A lysine side chain, long and tipped with positive charge, extends from a strand of the target, a cupin domain-containing protein from Bacteroidota. In the starting model it meets the last residue of a helical, 73-residue minibinder.

Target sequence: MNIAKEITFNVDKPFVLPIRKTETVHIFALGLLKEQIFAKHKTQIPALLVVLQGSILFRINSEEIRLAALDTYQIPIDTEHDVTGLDEENIFMITKEKA

Starting binder: MSADERRARAIIARLVKELPSKAERNELGSALGSVTVPVAKRLLRELKASPKRDRPSTKAVIDVVEMRLATAD

The two are predicted to dock like this:
């Protein structure tokens, strides 16, 4: 599987690409066009965000953090965050793993 | 019914009437971030069972609920 080839960017909504889901692991990629938002949420499972293409604005704890391709961010549990696409076509991957 | 579910249902009721803007889709997405997975699944079943399920406005709402479920813990 090639993530960039499997993602279809859509003006109406973000694109979610499932990669792996088990009892303890959930991995998916998101495709965001410029200004598209992965809406505010939080999780009870620690998550690792990896930017695969483009750049994103990551908002957490009243901070805004620009992340570009190959940047990573460890998302803490129980902490609201959202993601906005900054380039024309952006891809990031989320890995959630239960301890 | 929790307050989070009540809020999400109120937003859905408003947004199915007319095609939601990007900001309105984000508003619903944020509200759905606070509801549980079982609640989101029930909302999705109700939306897909609606006789209005093929309206562009309802399809847009369904997309947001499906996004919540696809990215859930």
């Amino acid at each position: 599987m090639n993530i960039a080839k499997e993602i279809t960017f859509n003006v109406d909504k973000p694109f979610v690409l499932p990669i792996r889901k088990t009892e303890t692991v959930h991995i998916f990629a998101l495709g965001l066009l410029k200004e598209q938002i992965f809406a505010k949420h939080k999780t009870q499972i620690p998550a690792l965000l990896v930017v695969l293409q483009g750049s994103i604005l990551f908002r957490i704890n009243s901070e805004e953090i620009r992340l570009a391709a190959l940047d990573t961010y460890q998302i803490p549990i129980d902490t609201e965050h959202d993601v906005t696409g900054l380039d024309e076509e952006n891809i990031f991957m989320i890995t959630k793993e239960k301890a | 019914m929790s307050a989070d579910e009540r809020r999400a249902r109120a937003i859905i009721a408003r947004l199915v009437k007319e095609l939601p803007s990007k900001a309105e889709r984000n508003e619903l997405g944020s509200a759905l971030g606070s509801v549980t997975v079982p609640v989101a699944k029930r909302l999705l079943r109700e939306l897909k069972a609606s006789p209005k399920r093929d309206r562009p406005s309802t399809k847009a709402v369904i997309d947001v609920v499906e996004m919540r479920l696809a990215t859930a813990d």

That lysine is the target's K96, and its partner is the binder's D73. Nearby, the binder's helix 4 lies on the target's hydrophobic P14, V16, F28, L30 and F38, while helix 2 rests against the target's I37 and K40. All structures and outcomes here come from computation, not experiment. Each trial mutates the baseline, the best binder so far, and is compared with it.

## Trial 1

What is your best estimate: do S30P, D63H and D73E strengthen, weaken or preserve binding?

Prediction: They weaken it greatly, leaving no reliable pose.

The binder's S30 lies against the target's K40, and D63 pairs with the target's K13. D73 forms a salt bridge with the target's K96, hydrogen bonds to T43 and the Q44 backbone, and touches I45. Proline may disrupt helix 2, histidine removes a negative charge, and glutamate may overreach. Any could be responsible.

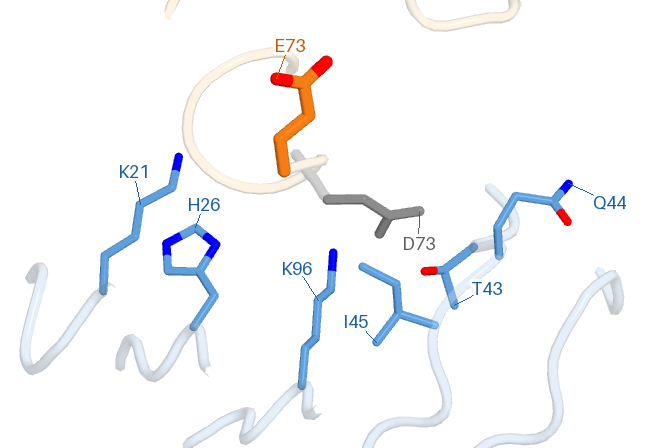
D73E near the target's T43, Q44, I45 and K96, with the old side chain gray, the new one orange and target residues blue. Dashes in these pictures mark polar contacts in a single prediction; the text counts only contacts that most of the models share.

## Trial 2

Statement: N26R with D73Q would impair recognition of the target. True?

Prediction: True, and severely.

No dependable complex emerges. Arginine brings bulk and charge to where the binder's N26 meets the target's I37. Glutamine at the binder's tip can hydrogen bond but cannot replace the salt bridge to the target's K96.

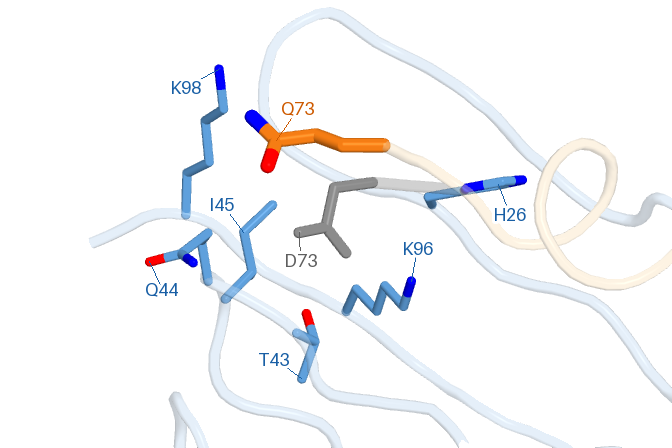
D73Q beside the target's T43, Q44, I45 and K96.

## Trial 3

Does binding get worse or better with A70S, T71V and A72I?

Prediction: Much worse, most likely.

The binder's A70 and T71 cover the target's V16, with T71 also reaching F28 and F38. The backbones of T71 and A72 hydrogen bond to the target's K96 and H26, respectively. The mutations might disturb this end of helix 4, but without a trustworthy pose the cause stays open.

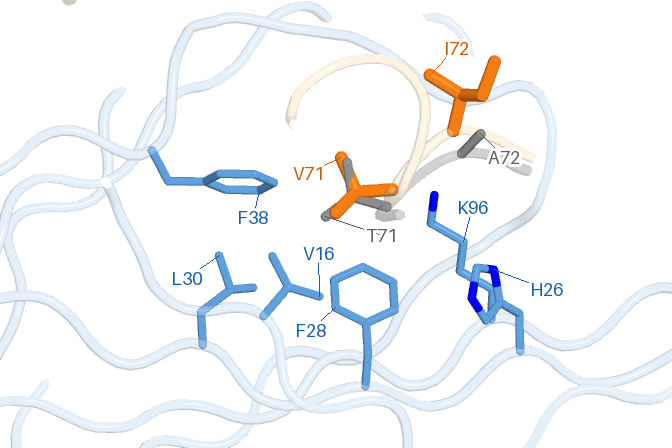
T71V and A72I among the target's V16, H26, F28, F38 and K96.

## Trial 4

How would you characterise the impact of A72N and D73T on the bound state?

Prediction: It is strongly destabilised.

Both new residues only graze the target. The backbone hydrogen bond to its H26 goes, as do the bonds to its T43, Q44 and K96. Neutral threonine seems a poor substitute for a carboxylate, though A72N may share the blame.

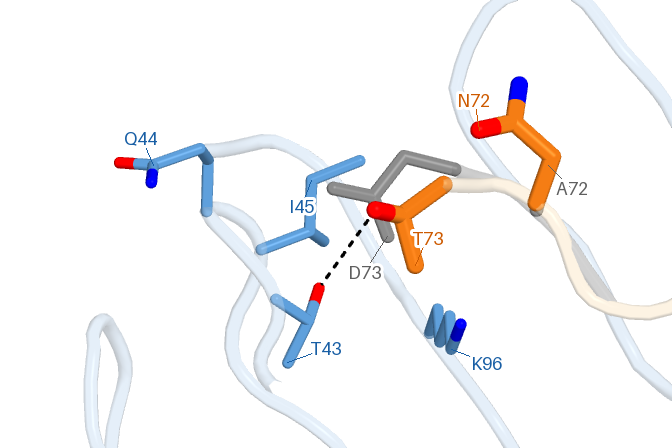
D73T and A72N near the target's T43, Q44, I45 and K96.

## Trial 5

Would you estimate that N26R and L43I strengthen, weaken or preserve binding?

Prediction: They weaken it sharply, by this estimate.

The binder's R26 keeps contact with the target's I37 and gains a salt bridge to D82, but approaches the positive R59. The binder's A70 also gains a backbone hydrogen bond to the target's H26. Repulsion may outweigh these gains, or L43I, which has no lasting target contact in helix 3, may unsettle the fold.

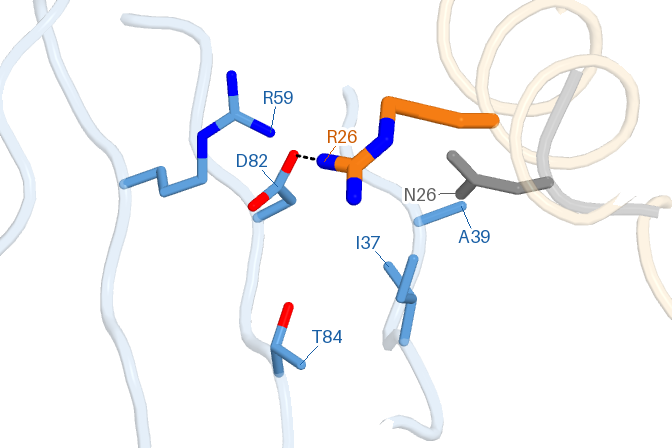
N26R with the target's I37, R59 and D82.

## Trial 6

Statement: N26L, S30T and M67F would impair recognition. True?

Prediction: Not true; recognition would improve.

The binder's L26 extends from the target's I37 to A39, and T30 stays against K40. Like the methionine before it, F67 covers the target's P14, V16, L30 and F38. Leucine and a rigid aromatic ring plausibly fit these nonpolar surfaces better, though their effects cannot be separated. All three mutations enter the baseline.

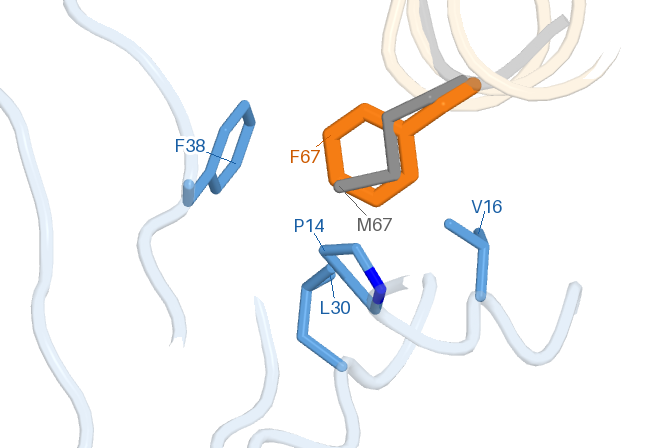
M67F against the target's P14, V16, L30 and F38.

## Trial 7

Can you tell whether binding gets worse or better with G29E and T71Y?

Prediction: Better, most likely.

The binder's Y71 keeps the target's F28, F38 and the backbone bond to K96, trading V16 for H41. A ring should suit these aromatic neighbours. E29, like the glycine, hardly meets the target, but might steady helix 2. Meanwhile the binder's L26 leaves the target's A39, and R25 moves from the target's D12 backbone to K13, despite their like charges. Both mutations are carried forward.

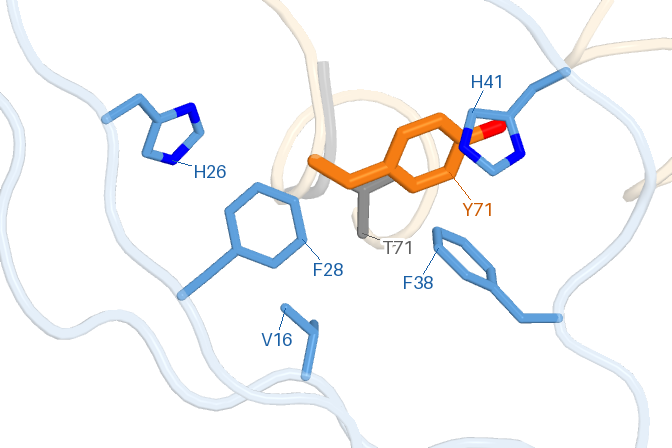
T71Y beside the target's F28, F38 and H41.

## Trial 8

What do G33Q and D73N do to the bound state?

Prediction: They destabilise it greatly.

The model finds no convincing placement. The binder's G33 skims the target's K40, H41 and K42, where glutamine may not fit. Asparagine keeps the shape of D73 but lacks its charge for pairing with the target's K96.

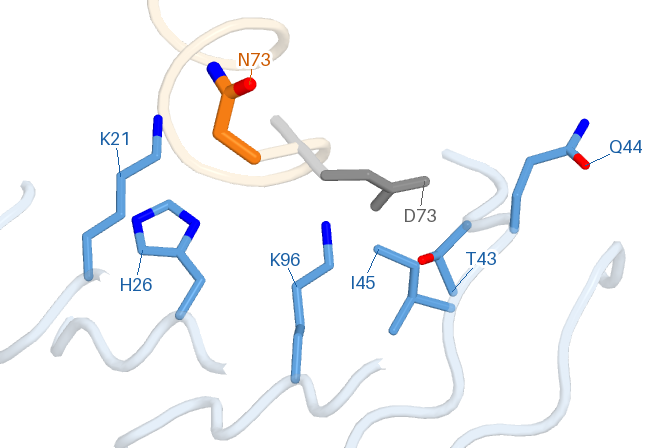
D73N near the target's T43, Q44, I45 and K96.

## Trial 9

By your estimate, do L26I, Y71F and D73L strengthen, weaken or preserve binding?

Prediction: They weaken it drastically.

Again the pose is unreliable. L26I alters the branching against the target's I37, and Y71F removes a hydroxyl from the ring beside its H41. D73L is the harshest chemical change, offering only hydrocarbon to the target's T43 and K96, so it is the leading suspect.

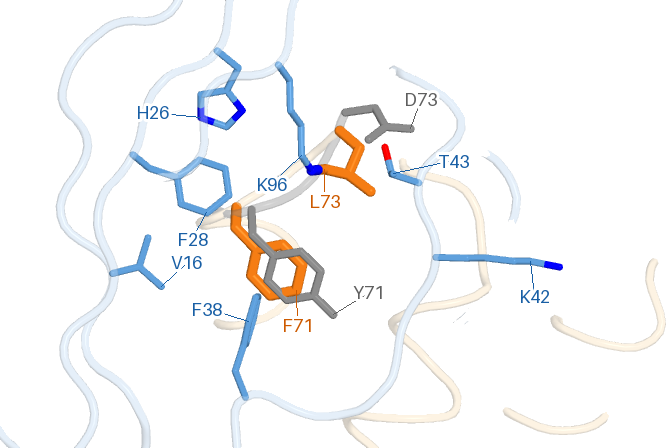
Y71F and D73L with the target's F28, F38, T43 and K96.

## Trial 10

Statement: Y71I with A72E would impair recognition. True?

Prediction: True, recognition would be impaired.

The binder's I71 retains the target's F28 and F38 but no longer reaches H41. E72 adds a salt bridge to the target's K21, and both positions keep their backbone hydrogen bonds. The new charge pair apparently cannot make up for the missing ring.

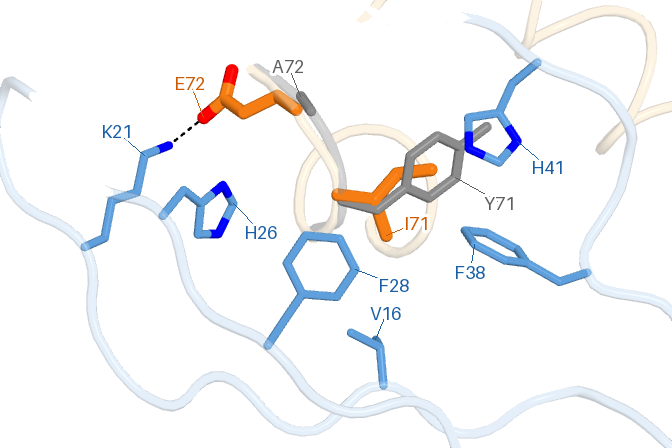
Y71I and A72E among the target's K21, H26, F28, F38 and H41.

## Trial 11

Is binding worse or better in the variant carrying L15Q and A70Q?

Prediction: Better, most likely.

Position 15, in helix 1, has no persistent target contact before or after. Q70 stays on the target's V16 but loses the backbone bond to H26 that A70 makes in the baseline. Elsewhere, the binder's G33 gains a backbone-to-backbone hydrogen bond with the target's K42, and L26 and T30 regain the target's A39 and K40. The binder's K22 and F67 let go of the target's V11 and L30, respectively.

Helix 2 may be seated better, though the local contacts do not explain why. Both mutations join the baseline.

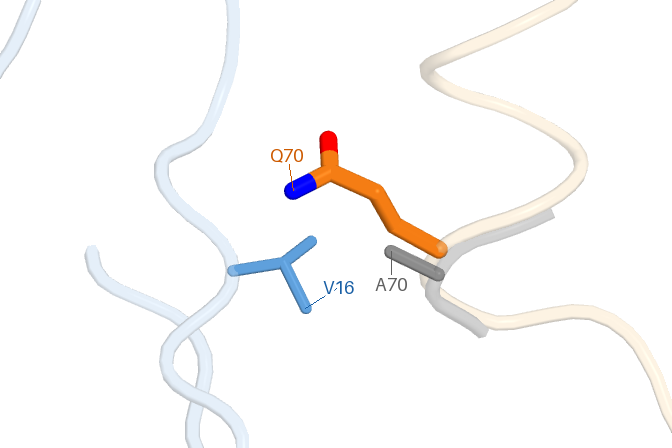
A70Q next to the target's V16.

## Trial 12

How would you describe the effect of R25Y and F67I on the bound state?

Prediction: It is heavily destabilised.

The binder's Y25 loses the arginine's contact with the target's K13. I67 touches that lysine instead of covering P14, V16 and F38, and the backbone bond to the target's K42 disappears. Uncovering the hydrophobic patch probably costs more than relieving the like charges gains.

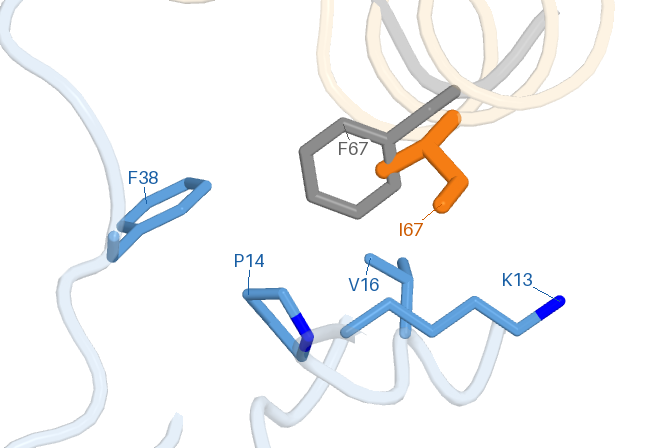
F67I with the target's K13, P14, V16 and F38.

## Trial 13

Would G33M and Q70R strengthen, weaken or preserve binding?

Prediction: They weaken it greatly, by this estimate.

No credible pose remains. Methionine may obstruct the close approach between the binder's G33 and the target's K42 backbone, while arginine brings a charge beside the target's nonpolar V16.

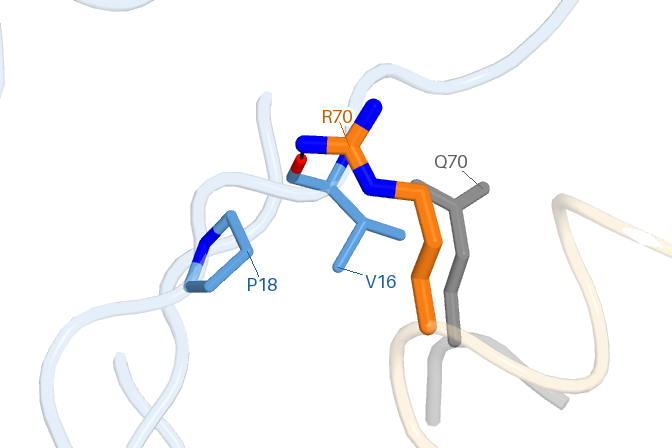
Q70R near the target's V16 and P18.

## Trial 14

Statement: E29R and F67L would impair recognition. True?

Prediction: True, recognition would suffer.

The binder's R29 reaches further than the glutamate, bonding to the target's D12 backbone and lying against K13. However, L67 loses the target's F38 and only brushes P14 and V16. The binder's R25 and L26 also leave the target's K13 and I37. Leucine seems to fill the patch less well than phenylalanine.

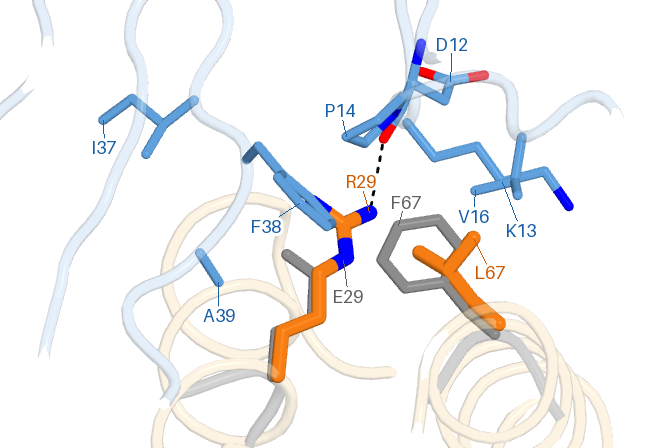
E29R and F67L among the target's D12, K13, P14, V16 and F38.

## Trial 15

Does binding get worse or better with T30V, F67L and Y71R?

Prediction: Far worse, most likely.

The binder cannot be placed with confidence. T30V removes a hydroxyl near the target's K40, and the other mutations strip both rings from around its F38. That loss of aromatic packing is a plausible cause.

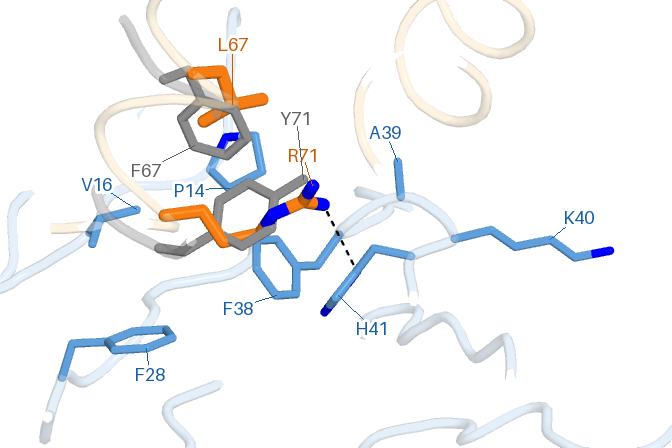
Y71R and F67L near the target's P14, V16, F28, F38 and H41.

## Trial 16

How do G33Q, Y71V and D73Q affect the bound state?

Prediction: It is severely destabilised, with no settled pose.

The binder adds bulk by the target's K42, loses its ring by H41 and gives up its charge by K96. These possible costs cannot be untangled.

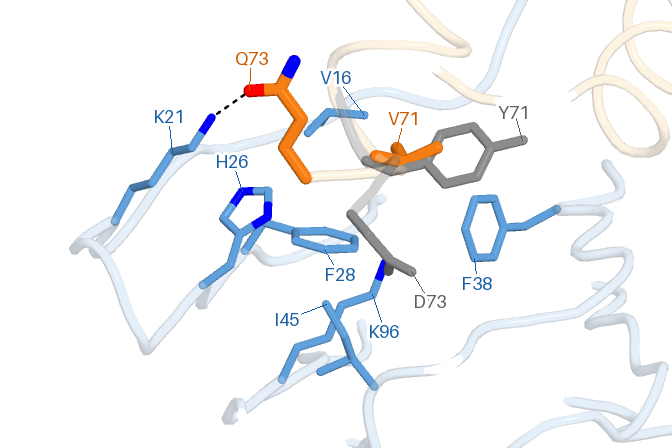
Y71V and D73Q with the target's F28, F38, I45 and K96.

## Trial 17

What is your estimate for Y71V with D73M: stronger, weaker or unchanged binding?

Prediction: Much weaker, by this estimate.

The binder's V71 sits on the target's V16, F28 and F38 but misses H41. M73 bonds through its backbone to the target's H26 and abandons T43, Q44, I45 and K96. The bond to the target's K42 goes too, although contacts with its V11 and L30 return. Losing the aspartate's polar network probably matters most.

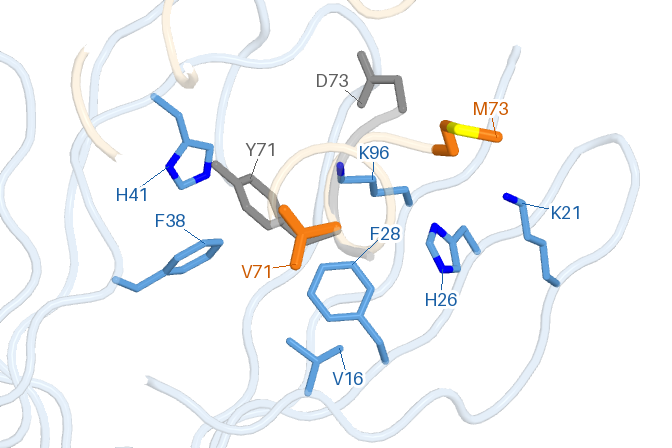
Y71V and D73M among the target's V16, H26, F28, F38 and K96.

## Trial 18

Statement: R25E with Y71R would impair recognition. True?

Prediction: True, and badly.

Glutamate at binder position 25 might be expected to attract the target's K13, yet no reliable complex forms. Arginine in place of the ring against the target's F28 and F38 could be the reason, although neither mutation is tested alone.

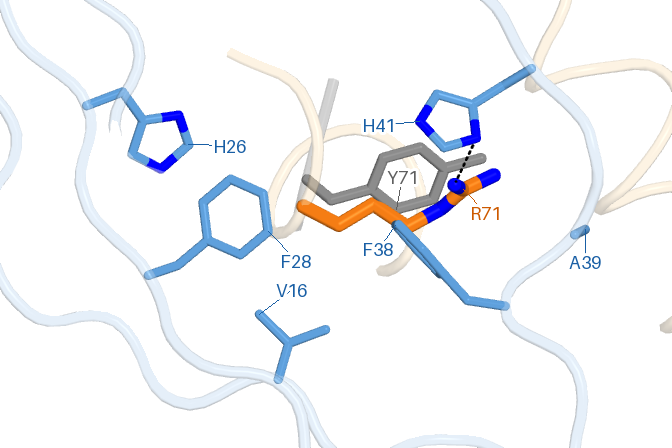
Y71R beside the target's F28, F38 and H41.

## What the target favors

The best design is the baseline from trial 11, carrying L15Q, N26L, G29E, S30T, M67F, A70Q and T71Y. It is predicted to bind far better than the start, with a confidently modelled interface.

Final binder: MSADERRARAIIARQVKELPSKAERLELETALGSVTVPVAKRLLRELKASPKRDRPSTKAVIDVVEFRLQYAD

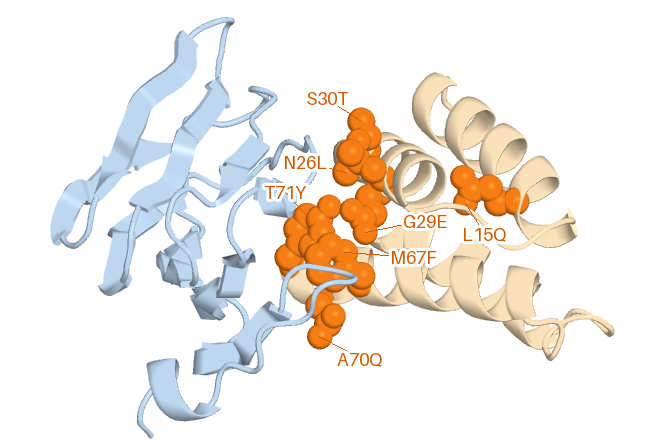
The final complex, with the target pale blue, the binder pale orange and side chains that differ from the start as orange spheres.

Because the mutations come in groups, each preference is an inference. On helix 4, the predictions favor aromatic rings: binder F67 over the target's P14, V16 and F38, and Y71 against the target's F28, F38 and H41. Binder Q70 is accommodated beside the target's V16, and D63 supplies a negative partner for its K13.

At the binder's tip, they favor keeping D73, whose short, charged side chain suits the target's T43, Q44 backbone and K96. Every variant replacing it fares far worse.

On helix 2, they favor leucine at 26 against the target's I37 and A39, a small residue such as threonine at 30 by its K40, and glycine at 33 beside its K42 backbone. They argue against bulk at binder position 33, arginine at 26 or 71, and trading either aromatic ring for a smaller aliphatic side chain, even when an accompanying mutation offers a new salt bridge.